Researcher: This site on a CBS domain-containing protein from Actinomycetes mixes acidic side chains with leucines and valines. How does a nanobody cover the greasy patches without stranding carboxylates away from water?

The target sequence is: MVADPKTLPSHASVTAARDAFADEHVHLLLLVEGRELVGTLTRDDLAGEHPPQMSALDLATLEGRVIAPDVPLDEAGARMRDTGRRRLAVVDGEGRLLGLLCLKRHGRGFCTAEDLASRRSSQA

The starting nanobody is: QVQLQESGGGLVQPGGSLTLSCAASGYGFEFLNMGWFRQAPGKENEGVAAISYNGSRTTYADSVKGRFTISRDNAKDTVYLRMNSLKPEDTAIYYCASIRNVYTLGSAVDYWGQGTQVTVSS

Modeller: Its three binding loops, CDR1 to CDR3, have to offer both nonpolar surface and polar partners. All the structures and binding changes here are computed, with no measurement to confirm them. Numbering is sequential along each chain and follows no antibody scheme.

Researcher: The binder's F31, in CDR1, rests against the target's V66, I67 and V91. Tighter or looser binding after F31M?

Modeller: Looser, by prediction. Of those partners, methionine keeps only V66. A flexible chain probably fits this hydrophobic patch less well than a flat, rigid ring.

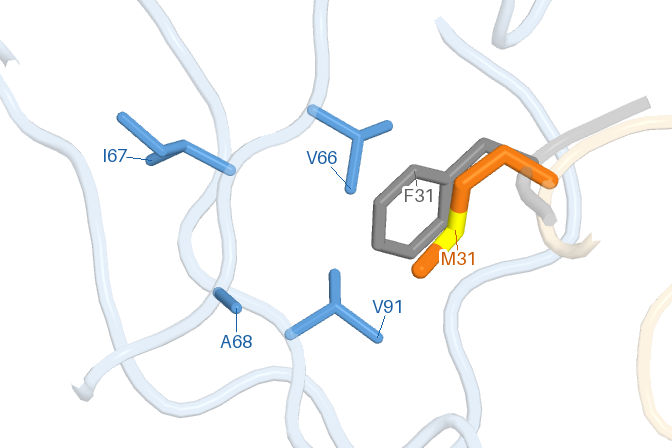
F31M beside target V66, I67, A68 and V91, with the old side chain gray, the new one orange and target residues blue. These views use one predicted model apiece and draw its polar contacts as dashes; some don't hold up in repeat predictions, and the text doesn't count them.

Researcher: Next door, the binder's L32 lies against target E63. Explain what L32R does to binding.

Modeller: It leaves predicted binding about unchanged, so the swap is not kept. Arginine forms a salt bridge with E63, and binder F31 gains contact with target A68. The cost of stripping water from the charges may cancel their attraction.

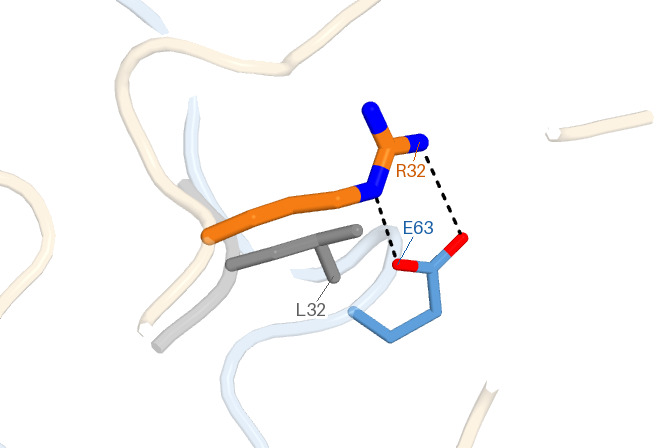
L32R beside target E63.

Researcher: In CDR3, R100 touches target A60. Does R100M bring about stronger binding than that of the running best?

Modeller: No, predicted binding weakens greatly. The mutant cannot be placed reliably on the target, so its contacts are unknown. Methionine is long but uncharged, which suggests that arginine's charged tip matters near this acidic surface.

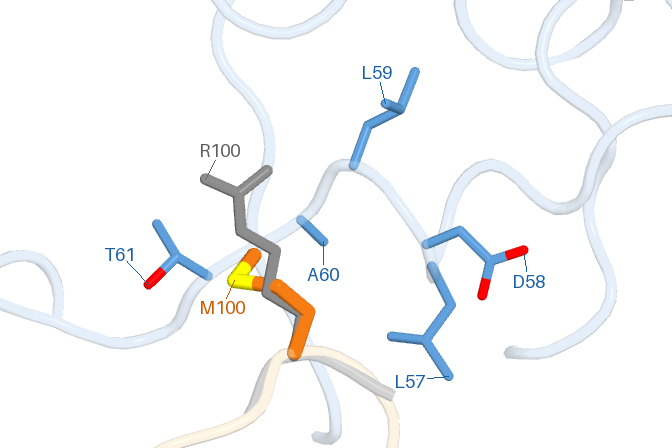
R100M overlaid on the earlier design's pose, with target L57 through T61.

Researcher: Also in CDR3, Y103 hydrogen-bonds to target E33 and leans on target L57. Imagine a mutant differing only by Y103L. How would its affinity compare?

Modeller: Its computed affinity is much lower. Leucine still meets L57 but loses the bond to E33, while binder F31 picks up target A68. Plain hydrophobic contact seems a poor substitute for tyrosine's ring and hydroxyl.

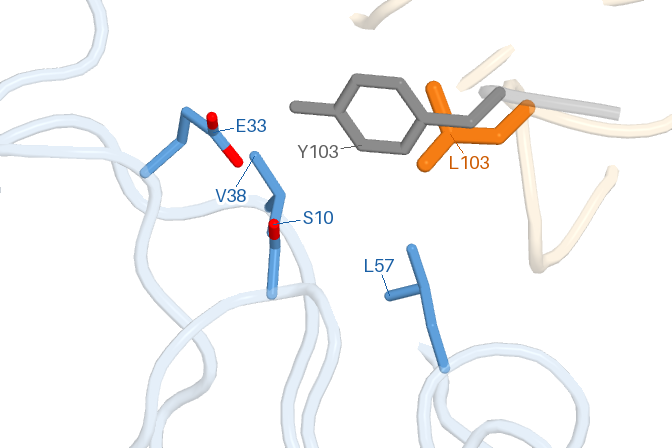
Y103L among target S10, E33, V38 and L57.

Researcher: In CDR1, Y27 only grazes target T83, while F31 covers target V66, I67 and V91. Tighter or looser after Y27E with F31Y?

Modeller: Tighter in the prediction, and this mutant replaces the start as the running best. E27 has no lasting target contact, and Y31 touches just V66. The contacts don't explain the gain, and neither swap can be credited alone.

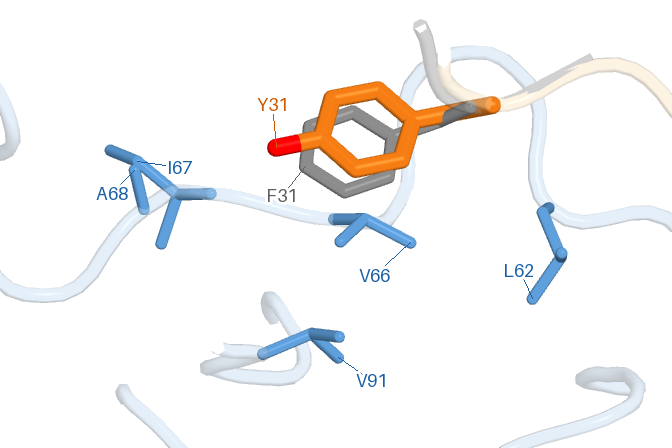
F31Y with target L62, V66, I67, A68 and V91.

Researcher: N54, in CDR2, hydrogen-bonds to target E36 and the backbone of target E94. Binder R100 now lies along target D58, L59 and A60. Explain what N54Y with R100M does to binding.

Modeller: The pair severely impairs predicted binding and leaves no dependable bound structure. R100M was already damaging alone and may account for this, so we learn little about tyrosine at 54.

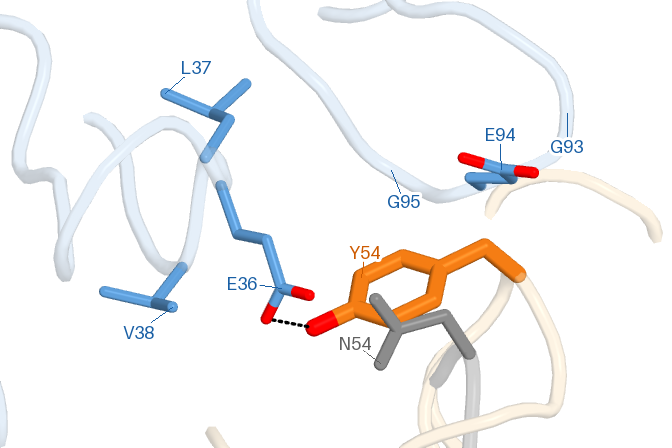
N54Y near target E36 through V38 and G93 through G95.

Researcher: CDR3's N101 sits against target L57 and D58, hydrogen-bonding to the latter. Does N101H bring about stronger binding?

Modeller: No, modelled binding weakens sharply. Yet histidine keeps the L57 contact and the D58 bond, losing only the packing against D58, and binder Y103 gains contact and a hydrogen bond with target E33. That hardly explains so large a drop; perhaps the ring is awkward where a small amide fits.

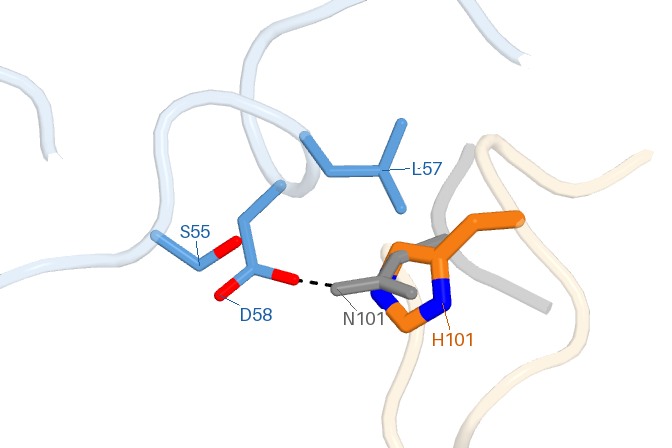
N101H beside target S55, L57 and D58.

Researcher: Imagine the running best with N101K and Y103Q, replacing the asparagine at target L57 and D58 and the tyrosine now touching target S10 and L57. How would its affinity compare?

Modeller: Far lower affinity is expected, and no placement is reliable enough to read contacts from. Both swaps put flexible polar chains where the binder met L57, which may loosen CDR3's fit, though their effects can't be separated.

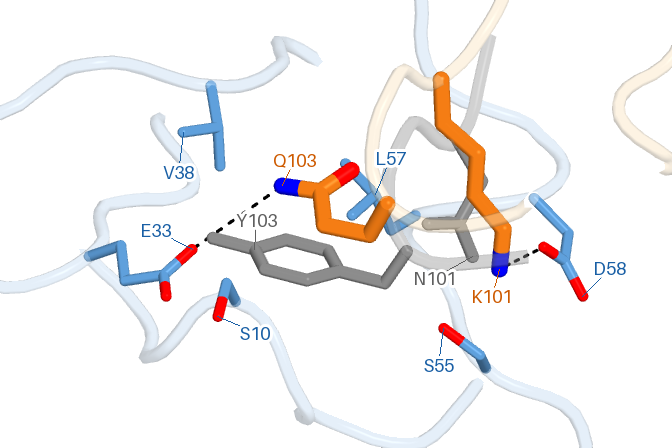
N101K and Y103Q with target S10, E33, V38, S55, L57 and D58.

Researcher: R100K changes the binder arginine lying along target D58, L59 and A60 to another cation. Tighter or looser?

Modeller: Looser, as modelled, although lysine touches the same residues. The loss is milder than with methionine, so charge probably supplies part of what is needed. Arginine's broad, flat guanidinium group may supply the rest.

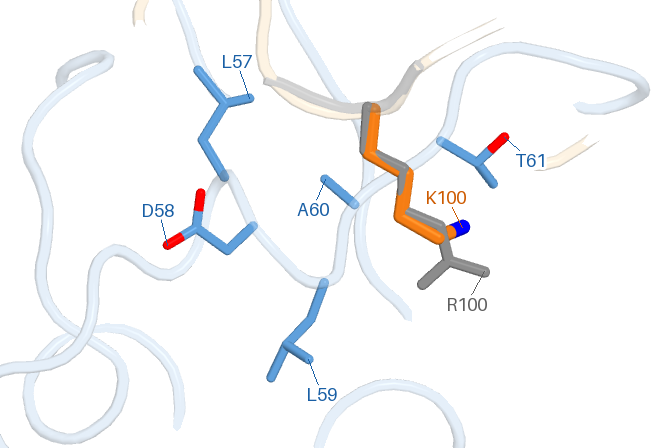
R100K alongside target L57 through T61.

Researcher: Binder L32 contacts target E63, and S52, in CDR2, just brushes target E36. Explain what L32I with S52K does to binding.

Modeller: It greatly impairs computed binding, and the mutant's position on the target is uncertain. Lysine might be crowded in a serine's space, or isoleucine's branch near the backbone might distort CDR1. Either swap could be responsible.

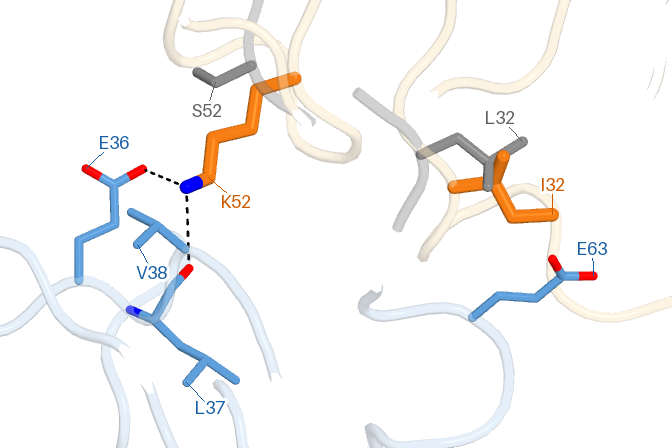
S52K and L32I with target E36, L37, V38 and E63.

Researcher: CDR2's Y53 hydrogen-bonds to the backbone of target L37 and G95 and nestles against them and L62. CDR3's D110 has no persistent contact. Does Y53R with D110T strengthen binding?

Modeller: No, predicted binding falls steeply, with no trustworthy arrangement of the complex. Losing a ring that combines packing with backbone bonding is the likelier cause, but D110T could also alter its loop's shape.

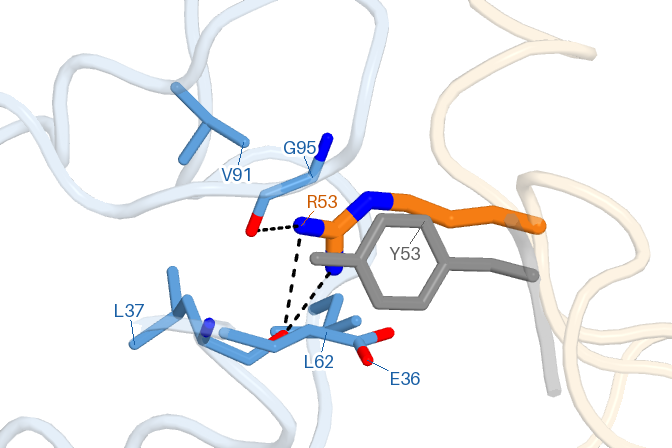
Y53R among target E36, L37, L62, V91 and G95.

Researcher: In CDR1, Y31 rests on target V66, and N33 scarcely reaches target V38. Imagine a mutant with Y31V and N33T. How would its affinity compare?

Modeller: It is predicted to be much lower than that of the running best, and the new contacts can't be assigned. Valine may be too short to replace the ring, although N33T could contribute too.

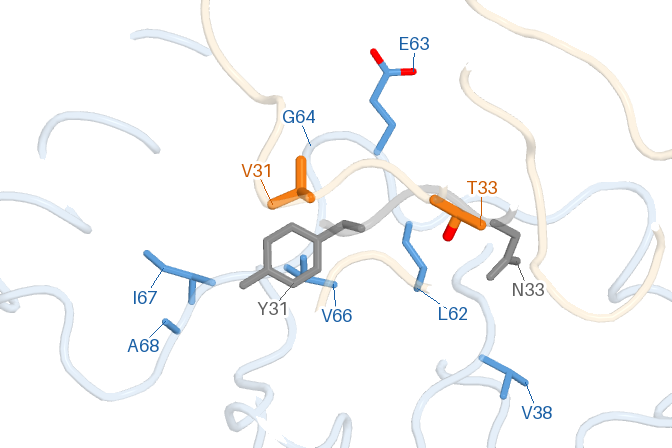
Y31V and N33T near target V38, L62, E63 and V66 through A68.

Researcher: Y31S alone replaces that binder ring on target V66. Tighter or looser?

Modeller: Much looser, the prediction says. Serine only skims target L62, E63 and V66, and binder Y53 loses its packing against target G95. A hydroxyl without the ring seems insufficient, and the ring may also help seat neighbouring CDR2.

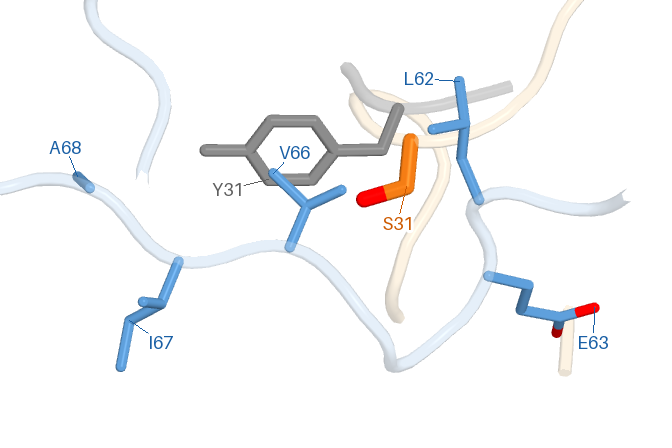
Y31S with target L62, E63, V66, I67 and A68.

Researcher: Binder N54 still hydrogen-bonds to the target's E36 and E94 backbone. Explain what N54K does to binding.

Modeller: It enhances predicted binding and joins Y27E and F31Y in the running best. Lysine gives up those bonds and lies along target G93, E94 and G95. No salt bridge appears, but a positive charge plausibly suits a loop carrying D92 and E94, while the long chain provides packing.

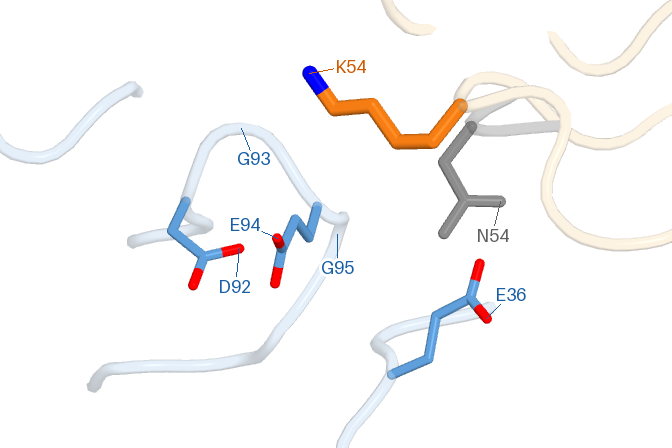
N54K beside target E36 and D92 through G95.

Researcher: Binder R100 runs along target D58, L59 and A60, and binder N101 meets L57 and bonds to D58. Does R100F with N101Y give stronger binding than the new running best?

Modeller: No, computed binding is far weaker, and no convincing complex emerges. These rings remove a positive charge and add bulk beside target D58. Both positions have been sensitive individually, so both may contribute.

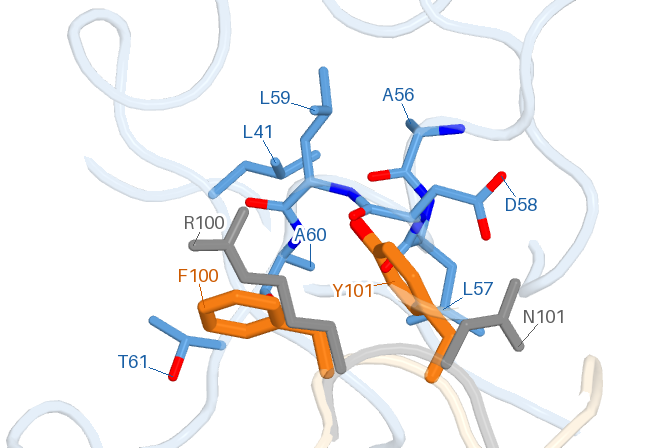
N101Y and R100F overlaid on the earlier design's pose, with target L41 and A56 through T61.

Researcher: Imagine Y31K with R100W, changing the binder's tyrosine on target V66 and its arginine along target D58 to A60. How would affinity compare?

Modeller: Modelled affinity is far lower, with the binding geometry unresolved. The mutant loses the ring at 31 and the cation at 100, and the single swaps suggest that either loss could hurt.

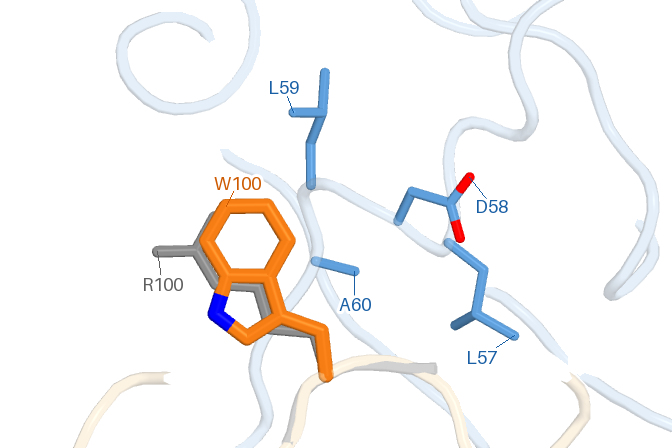
R100W overlaid on the earlier design's pose, with target L57 through A60.

Researcher: And R100V alone, at that same contact with target D58, L59 and A60? Tighter or looser?

Modeller: Far looser by prediction, with no clear placement on the target. Valine has neither arginine's reach nor its charge, and this stretch probably favors both.

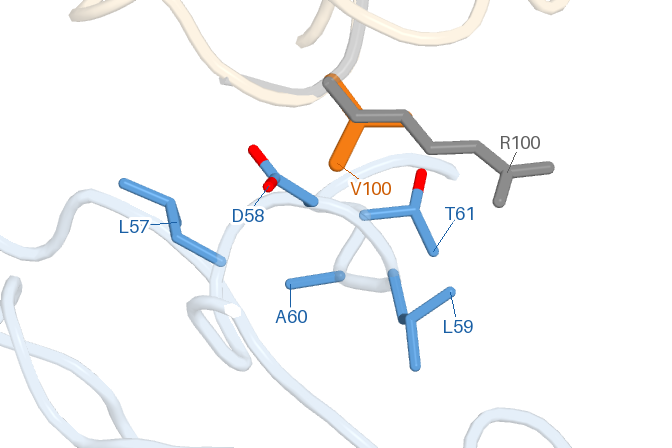
R100V overlaid on the earlier design's pose, with target L57 through T61.

Researcher: Which design comes out best overall?

Modeller: The one carrying Y27E, F31Y and N54K. It is predicted to bind better than the start, and its interface is modelled with confidence.

Its sequence is: QVQLQESGGGLVQPGGSLTLSCAASGEGFEYLNMGWFRQAPGKENEGVAAISYKGSRTTYADSVKGRFTISRDNAKDTVYLRMNSLKPEDTAIYYCASIRNVYTLGSAVDYWGQGTQVTVSS

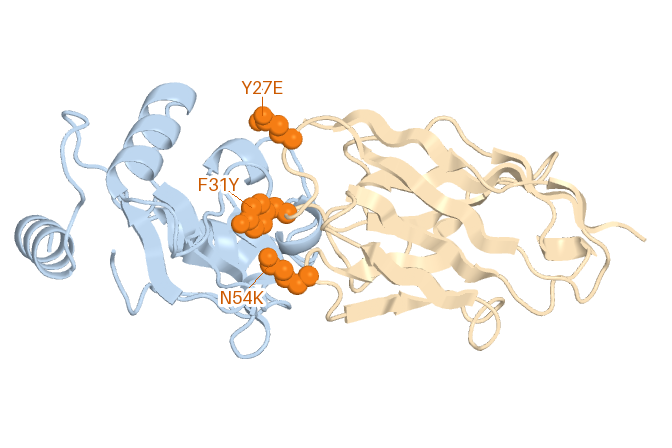
The whole final complex, with the target pale blue, the binder pale orange and the side chains changed by Y27E, F31Y and N54K as orange spheres.

Researcher: So what does this target want from a binder?

Modeller: The predictions favor aromatic rings on its hydrophobic patches and well-fitted polar groups by its acids. In CDR3, that means arginine at 100 along target D58 to A60, a compact asparagine at 101 bonding to D58, and tyrosine at 103 against target L57 and E33. In CDR1 they favor a ring at 31 over target V66, with tyrosine's advantage seen only alongside Y27E.

In CDR2 they favor lysine at 54 against target G93 to G95, and probably tyrosine at 53 on target L37 and L62, though that position changes only in a paired swap. Binder S56 and R57 engage target E36, and binder Y111 bonds to target E63, but no swap tests them.

The predictions argue against nonaromatic residues at 31 or 103, larger ones at 101 and, above all, uncharged ones at 100. Nor do they favor adding positive charge indiscriminately: it helps at 54, while a new salt bridge at 32 brings no clear gain.